# Nanobody substitutions against a Pseudomonas tail assembly chaperone

Target, a tail assembly chaperone from Pseudomonas (possibly one domain of it): MAKISFQQNPTFKVDVEIPRVGGSAVKVPFTFNYLNRDQLAEFTDAEIQYSKEISDLIKDEQPSVKEVSAKAEEFQFDQLKKAINSWGFSEDLTDDNLRAVIRSAVAVPIAILDAYKGAYNKAREGNLPA

Starting nanobody binder, numbered sequentially along the chain: QVQLQESGGGLVQAGGSLRLSCAASGTITEYFAMGWYRQAPGKERELVAGISYAGSTNYADSVKGRFTISRDNAKNTVYLQMNSLKPEDTAVYYCAVNPVPGLWLEELVDYWGQGTQVTVSS

This is the structural model for those sequences.
């Protein structure tokens, strides 16, 4: 009789379509961290807090595009640090390289986070491999 | 500031189609998600569809398979193709801008359009 643990797999794999300037998107394999209910709540609370801060900044302080971009980049860094276990880029997964990926093109960090959140729902439903 | 200009609403018979557009201008950034909410008489405003800058979509269960949201990033314009319309789709449709694409809470919407009426007769 096979033993059945209540433990969830700690990660799940997704091929992420990474936009490329002047070309077709390329598939890059990622392994993402599975966040338990408490960790997912913290991830979501950070999104809510970021939404409020950006809204206040735009409405109250008339920020430059550069200021808005900087806030978005820091938020994306914090979220991707939580989400990414490993990636299929040739460069090592380090803080500096993650910041470089985020800065490489506006759509790139968004595509990774979209893939993470979309795949996470599918993974919870048992629709993706571990 | 951000300005949202909706178009494409109107009167249509059940089973028909409409295409809504919303052009955004002003200081909107590429990081914001865009989408559509609707409010029927006597009901609360509800999310219909949303789309991120990278193209990821969310749909209300009631419209899934019938409505398609798309986005032209070069024009900062979002479109809602509404097929197989039903009388219960009758509502004012509002274009919306939200800074976090996976978090479609009405209170977090930064900017709303003026709304466009969609009326589906039986």
């Amino acid at each position: 009789m096979a033993k059945i643990s209540f433990q969830q797999n700690p990660t799940f794999k997704v091929d992420v379509e990474i936009p490329r300037v002047g070309g077709s998107a390329v598939k890059v394999p990622f392994t993402f961290n599975y966040l338990n209910r408490d960790q997912l709540a913290e991830f979501t609370d950070a999104e809510i807090q970021y939404s409020k801060e950006i809204s206040d900044l735009i409405k109250d302080e008339q920020p430059s595009v550069k200021e808005v971009s900087a806030k978005a980049e820091e938020f994306q860094f914090d979220q991707l640090k939580k989400a990414i276990n490993s990636w299929g880029f040739s460069e090592d997964l380090t803080d500096d390289n993650l910041r470089a990926v985020i800065r490489s093109a506006v759509a790139v960090p968004i595509a990774i986070l979209d893939a993470y959140k979309g795949a996470y729902n599918k993974a919870r439903e048992g629709n993706l491999p571990a | 500031q951000v300005q949202l200009q909706e178009s494409g609403g109107g009167l249509v018979q059940a089973g028909g189609s409409l295409r809504l557009s919303c052009a955004a201008s002003g200081t909107i950034t590429e990081y914001f998600a865009m989408g559509w909410y609707r409010q029927a008489p006597g009901k609360e405003r509800e999310l219909v569809a949303g789309i991120s800058y990278a193209g990821s979509t969310n749909y209300a269960d009631s419209v899934k398979g019938r409505f398609t949201i798309s986005r032209d990033n070069a024009k900062n314009t979002v479109y809602l193709q509404m097929n197989s319309l039903k009388p219960e789709d009758t509502a004012v449709y509002y274009c919306a801008v939200n800074p976090v694409p996976g978090l479609w809470l009405e209170e977090l919407v930064d900017y709303w359009g003026q709304g466009t009426q969609v009326t589906v007769s039986s």

Every structure and binding outcome here was predicted by computation, and none was measured.

1. The first variant was S52R+S56P+D110Q. In the binder's CDR2, S52 hydrogen-bonded to target D114 and S56 rested against it, while D110 in CDR3 hydrogen-bonded to target S55. This was a large predicted loss against the starting design, which remained the running best. No reliable pose emerged. Arginine can pair with aspartate, but it may have been too long for a serine's place, and proline may have distorted the loop.

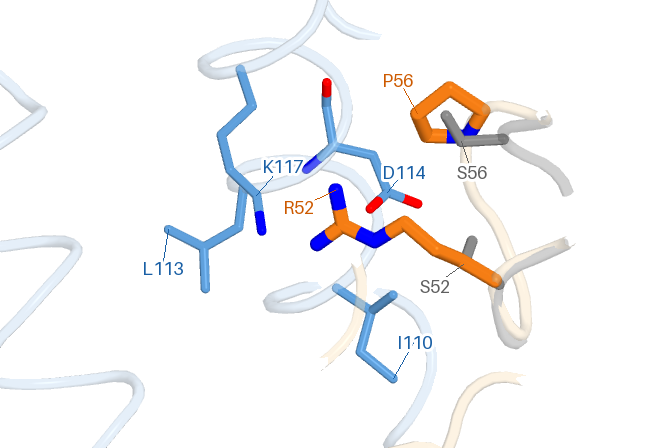
S52R and S56P near target I110, L113, D114 and K117, with old side chains in gray, new ones in orange and target residues in blue. Only one of the repeated predictions is pictured each time, with dashes for its possible hydrogen bonds; the text follows the consensus of the predictions, so the two can differ.

2. T29I+Y31V changed CDR1. T29 had no consistent target contact, whereas Y31 hydrogen-bonded to target S69 and lay against A72 and V106. The variant ranked far lower than the running best and was dropped. Its placement was uncertain. Valine has neither the reach nor the hydroxyl of tyrosine, which could have mattered, though T29I may also have contributed.

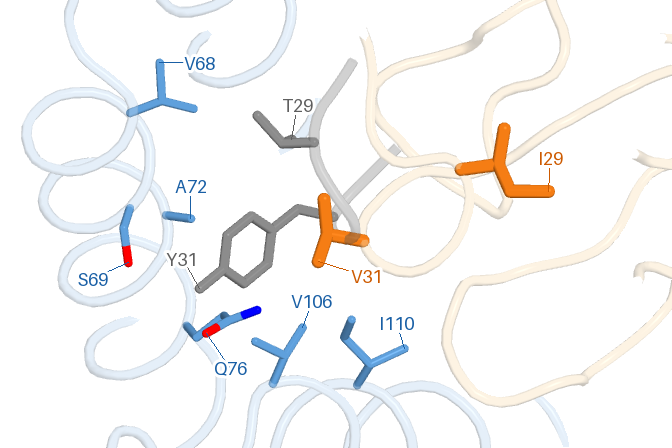
Y31V and T29I, shown with target S69, A72 and V106.

3. A54T+L103I altered two nonpolar contacts: binder A54 in CDR2 sat against target I110 and A111, and L103 in CDR3 against target E47 and I48. The result was predicted to bind much worse, so the starting design stayed. Without a dependable pose, one can only infer that the space at position 54 was tight, or that CDR3 accommodated isoleucine's branching poorly.

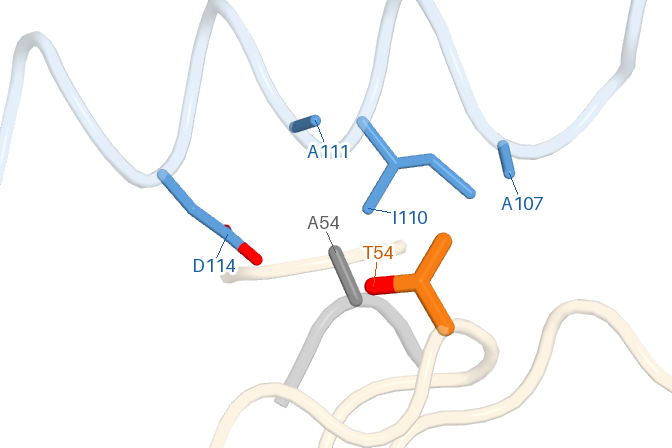
A54T beside target A107, I110, A111 and D114.

4. A54F+L103D revisited the same positions, with the alanine on target I110 and A111 and the leucine on target E47 and I48. A large predicted loss ruled it out, and no convincing complex formed in the model. Phenylalanine would also overfill a tight space at 54, while aspartate at 103 could have been repelled by target E47.

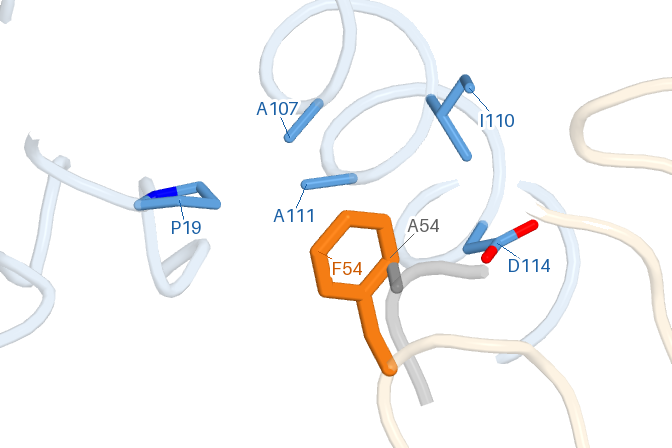
A54F among target P19, A107, I110, A111 and D114.

5. Both substitutions in G102T+L105M lay in CDR3, where G102 only grazed target K117 and L105 made no lasting contact. The variant was a better predicted binder and became the running best. T102 packed against target I110, L113, D114 and K117 and hydrogen-bonded to K117, while M105 reached target T44. Binder W104 also met K117 and binder D110 gained a hydrogen bond to target S51, although L103 left target E47. Threonine's methyl and hydroxyl plausibly suited this partly nonpolar, partly charged patch, but its effect was not separated from the methionine's.

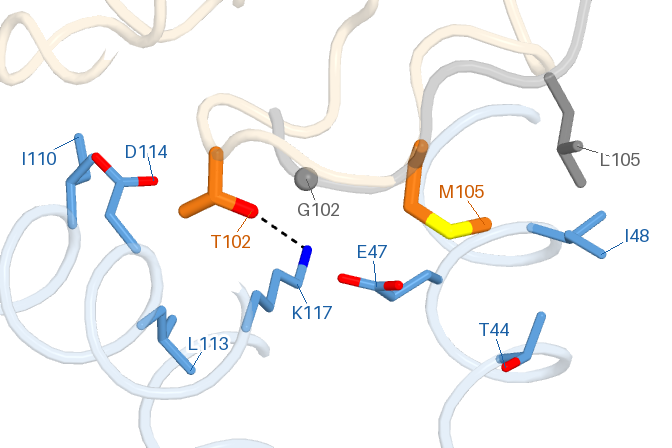
G102T and L105M with target T44, I110, L113, D114 and K117, the old binder overlaid on the new pose.

6. Next came N98Y+L108V, again in CDR3. N98 brushed target S51, and L108 leaned on target I48. The pair ranked far below the running best and was not kept. There was no trustworthy pose to inspect. A bulky ring near the base of CDR3 may have disturbed the loop, with valine's share of the effect unknown.

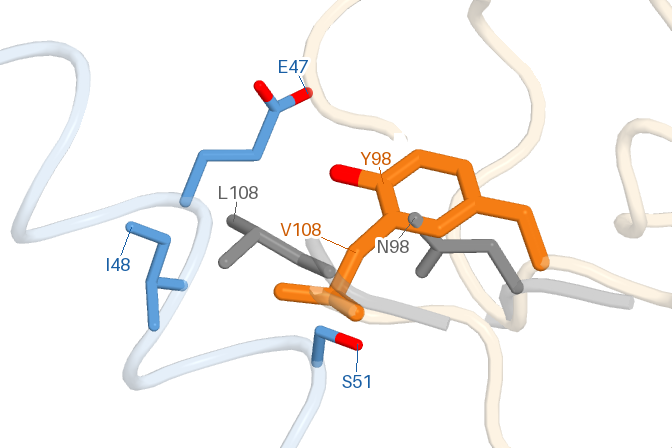
L108V and N98Y near target E47, I48 and S51.

7. N98Y+P101Y replaced the asparagine that skimmed target S51 and a CDR3 proline that packed against target I110. This variant was expected to be a weaker binder, leaving the running best unchanged. The pose shifted, and Y101 lay against target D114 and K117, while Y98 found no stable partner. Binder Y31, P99 and V100 picked up contacts, but T102 lost its hold on target L113 and K117. The new ring may have displaced the threonine, or the loop may have needed proline's rigidity.

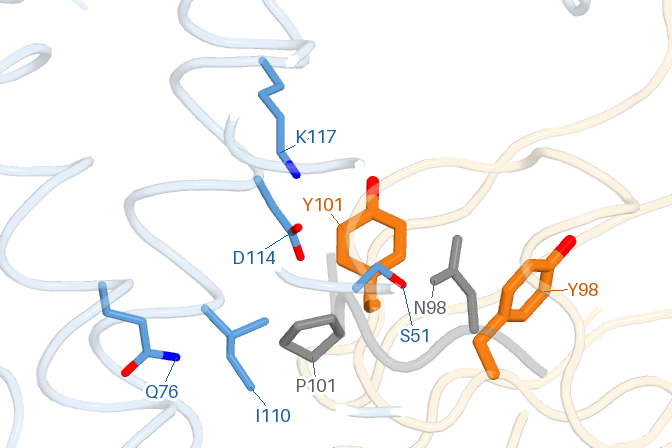
P101Y and N98Y with target S51, I110, D114 and K117.

8. Y59A+M105N+L108A removed three sizeable side chains. Y59 in CDR2 had no regular target contact, M105 touched target T44, and L108 touched target I48. The combination was a predicted gain and took over as the running best. N105 hydrogen-bonded to target E47, the backbone of A108 hydrogen-bonded to target S51, and A59 stayed out of contact. Binder L103 now packed against target D114 and K117, while W104 let go of K117. CDR3 had probably reseated itself, with an amide suiting the nearby glutamate, though no single substitution could be credited.

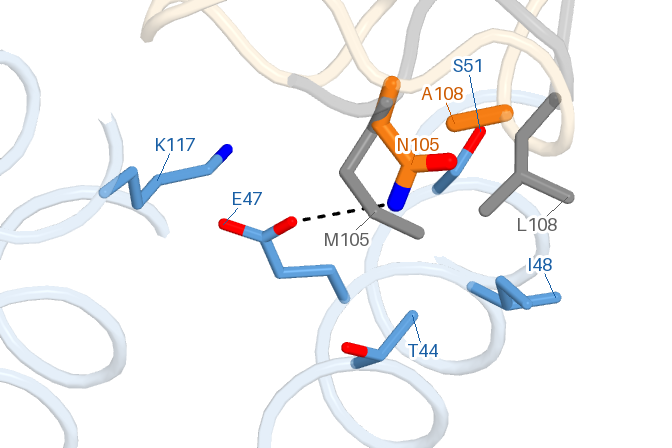
L108A and M105N beside target T44, E47, I48 and S51.

9. In T102R+D110S, the outgoing threonine had contacted target I110 and L113 and hydrogen-bonded to K117, and the outgoing aspartate had hydrogen-bonded to target S55. The variant was a much poorer predicted binder and was set aside. R102 formed a salt bridge with target D114, and S110 hydrogen-bonded to target S51. However, binder S56 and the L103 backbone lost their hydrogen bonds to D114, and position 102 lost its nonpolar contacts with I110 and L113. The salt bridge seems to have come at the cost of a better network.

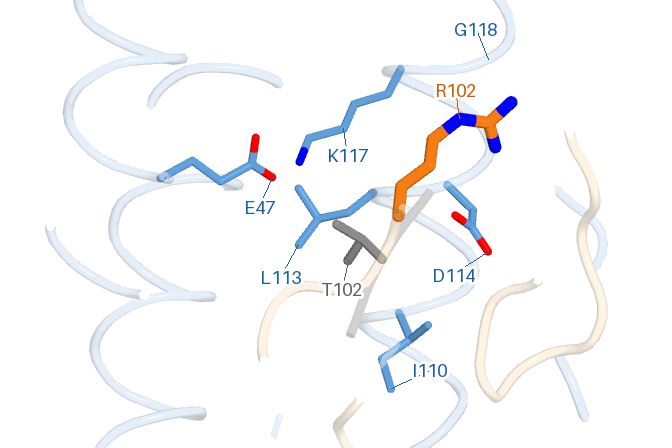
T102R with target I110, L113, D114 and K117.

10. T29I+S52E paired a CDR1 position that scarcely reached target V68 with the serine hydrogen-bonded to target D114. Predicted binding was far worse, and the running best stood. The model gave no reliable placement. Glutamate beside D114 would be repulsive, and the earlier loss with arginine suggested that size mattered too. Yet T29I had also appeared in a large predicted loss, so either substitution could have been responsible.

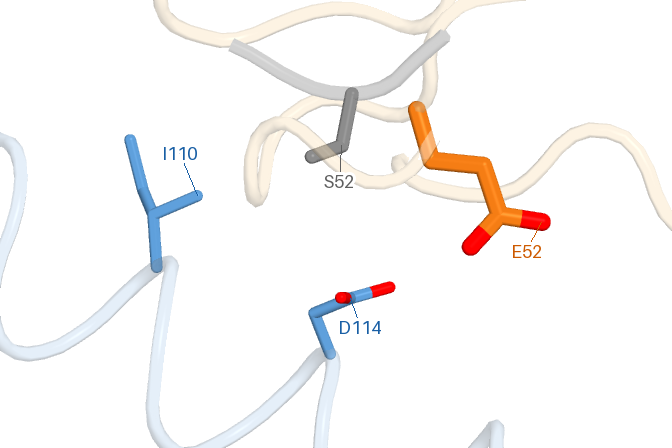
S52E next to target I110 and D114.

11. Y31H+D110A changed two hydrogen-bonding residues: Y31 bonded to target S69 and touched A72 and V106, and D110 bonded to target S55. The variant ranked about level with the running best, which was retained. H31 still lay against S69 and A72 and hydrogen-bonded to target Q76, whereas A110 hardly touched the target. Binder F32 gained target V68, while T102 lost target I110 and L103 lost target D114. Apparently another polar ring could serve at 31, and the bond to S55 was dispensable in this combination.

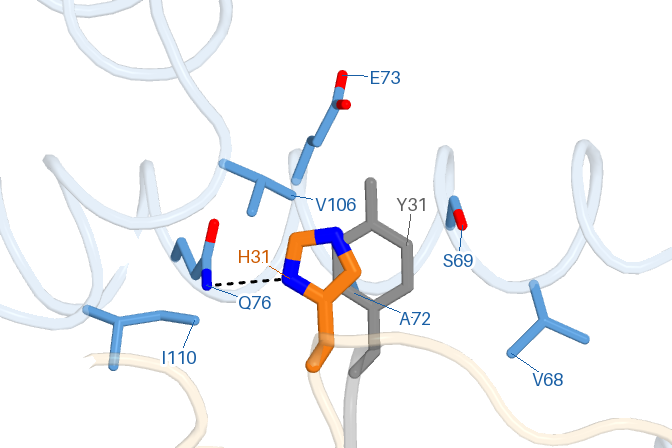
Y31H among target S69, A72, Q76 and V106.

12. I28M+A108T involved a CDR1 isoleucine with no persistent target contact and the CDR3 alanine whose backbone bonded to target S51. The variant was predicted to bind better and was carried forward as the running best. M28 reached target I58, V65 and V68. T108 kept the backbone bond and added packing against target E47, I48 and S51. Flexible, unbranched methionine likely fitted a hydrophobic patch that isoleucine had missed, and threonine may have filled spare room along the target helix. Either or both could explain the gain.

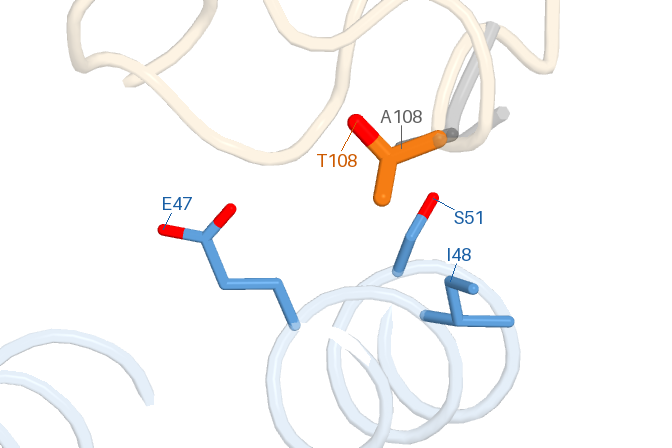
A108T against target E47, I48 and S51.

13. T27I+E30Y+T102F introduced three more hydrophobic side chains. In CDR1, T27 lightly touched target I58 and P63, and E30 lightly touched target V65 and V106. T102 held target I110, L113 and K117. The variant ranked far lower and was discarded. Y30 packed against V65 and V106, but I27 remained marginal, and F102 only skimmed target D114 and K117. Binder L103 lost its backbone hydrogen bonds to both. The ring at 102 was probably too large for the site, outweighing any benefit in CDR1.

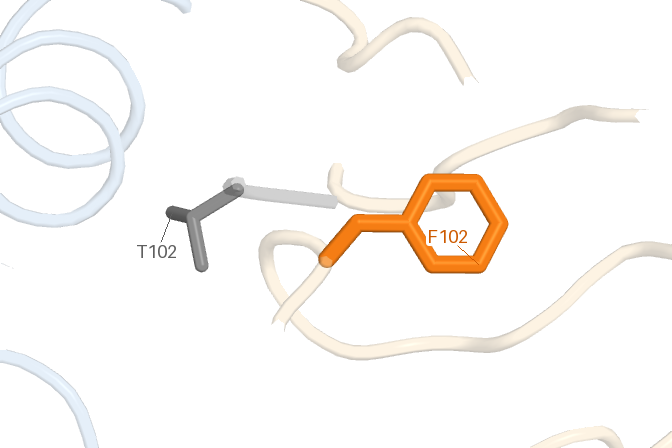
T102F, with the old binder overlaid on the new pose and no target residue drawn.

14. F32Y+T102V added one hydroxyl and replaced another with a methyl. F32 in CDR1 had packed against target I54 and I58, and T102 had touched target I110 and L113 while bonding to K117. This was expected to be a much weaker binder, so neither substitution was kept. Y32 had no steady contact, and V102 touched target D114 and K117 without the hydrogen bond or the packing on I110 and L113. Since valine is about threonine's size, the hydroxyl at 102 may have mattered, while a hydroxyl at 32 may have suited the isoleucines poorly.

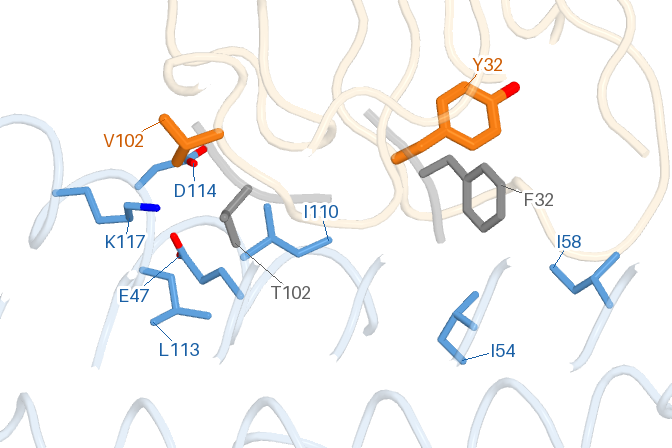
T102V and F32Y with target I54, I58, I110, L113 and K117.

15. E30D+P101R+T102L changed the glutamate on the fringe of target V65 and V106, the proline on target I110, and the threonine bonded to target K117. A large predicted loss left the running best in place. No credible pose was found. Leucine cannot make threonine's hydrogen bond, and arginine may have loosened the loop or been repelled by K117, but these remained inferences.

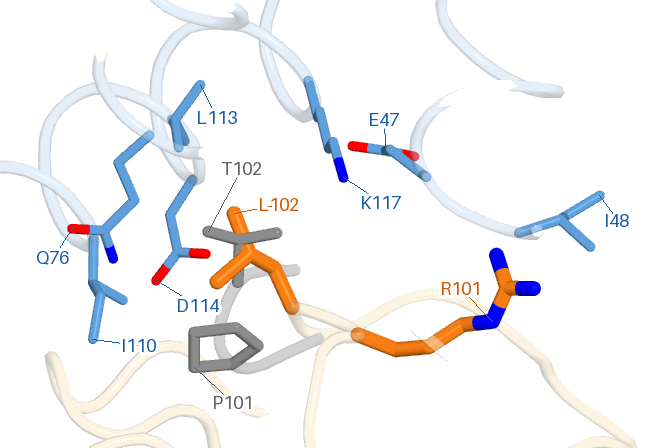
T102L and P101R near target I110, L113, D114 and K117.

16. T27V+E107M replaced the threonine at the edge of target I58 and P63 and a CDR3 glutamate resting on target I48. The variant was a far poorer predicted binder and was not adopted. V27 made no consistent contact, and M107 lay against target E47 instead. Binder Y31 traded target V106 for V68 and A72, V100 lost target E47, and L103 lost packing against target D114. These scattered changes did not clearly explain so large a drop.

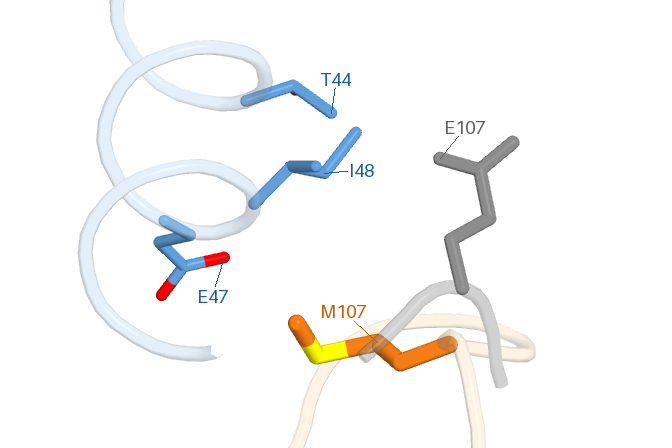
E107M beside target T44, E47 and I48.

17. In Y31G+S56G+T108R, Y31 had been touching target S69 and V106, S56 bonding to target D114, and T108 packing against target E47, I48 and S51. The variant ranked lower, and the running best was kept. Both glycines made only glancing contact, and R108 hydrogen-bonded to S51 without threonine's packing. Binder M28 also lost target V65, and the L103 backbone lost its bond to D114. Thinner contact across all three loops was the likely cause.

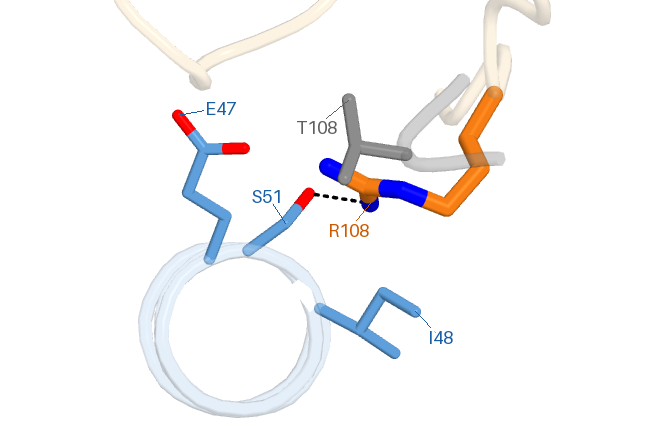
T108R with target E47, I48 and S51.

The best design overall was variant 12, which carried I28M+Y59A+G102T+L105N+L108T relative to the start. It ranked far higher than the starting nanobody and had a confidently predicted interface.

Final sequence: QVQLQESGGGLVQAGGSLRLSCAASGTMTEYFAMGWYRQAPGKERELVAGISYAGSTNAADSVKGRFTISRDNAKNTVYLQMNSLKPEDTAVYYCAVNPVPTLWNEETVDYWGQGTQVTVSS

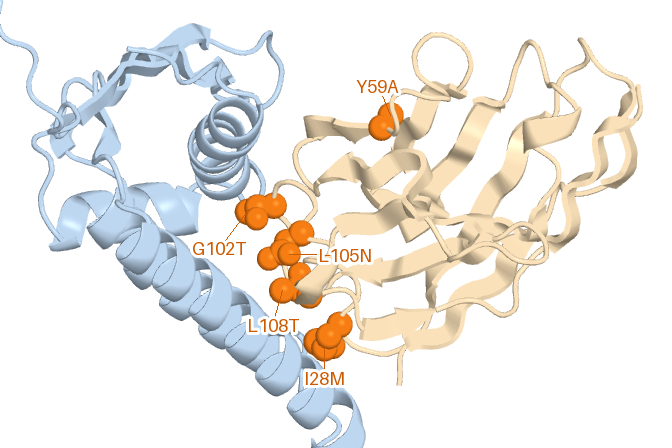
The final complex, with the target in pale blue, the binder in pale orange and side chains that differ from the start as orange spheres.

Because substitutions always came in groups, the preferences at individual positions are inferred. Around target I110, L113, D114 and K117, the predictions favor compact binder residues: serines at 52 and 56 to hydrogen-bond with D114, alanine at 54, proline at 101, and threonine at 102 to combine packing with a hydrogen bond to K117. The backbone of binder L103 should stay within bonding reach of D114 and K117.

Along the target helix carrying E47, I48 and S51, the predictions favor binder N105 as a hydrogen-bond donor, with E107 and a modestly sized T108 for packing. Binder D110 bonded to target S55 but appeared more negotiable. The hydrophobic surface of target I54, I58, V65 and V68 was best served by binder M28 and F32, with a polar ring, tyrosine or histidine, at 31 beside target S69.

The predictions argue against long charged residues at binder position 52, anything larger than alanine at 54, tyrosine at 98, replacing P101, and bulky or purely nonpolar side chains at 102. They favor new contacts that leave the hydrogen bonds around target D114 and K117 intact.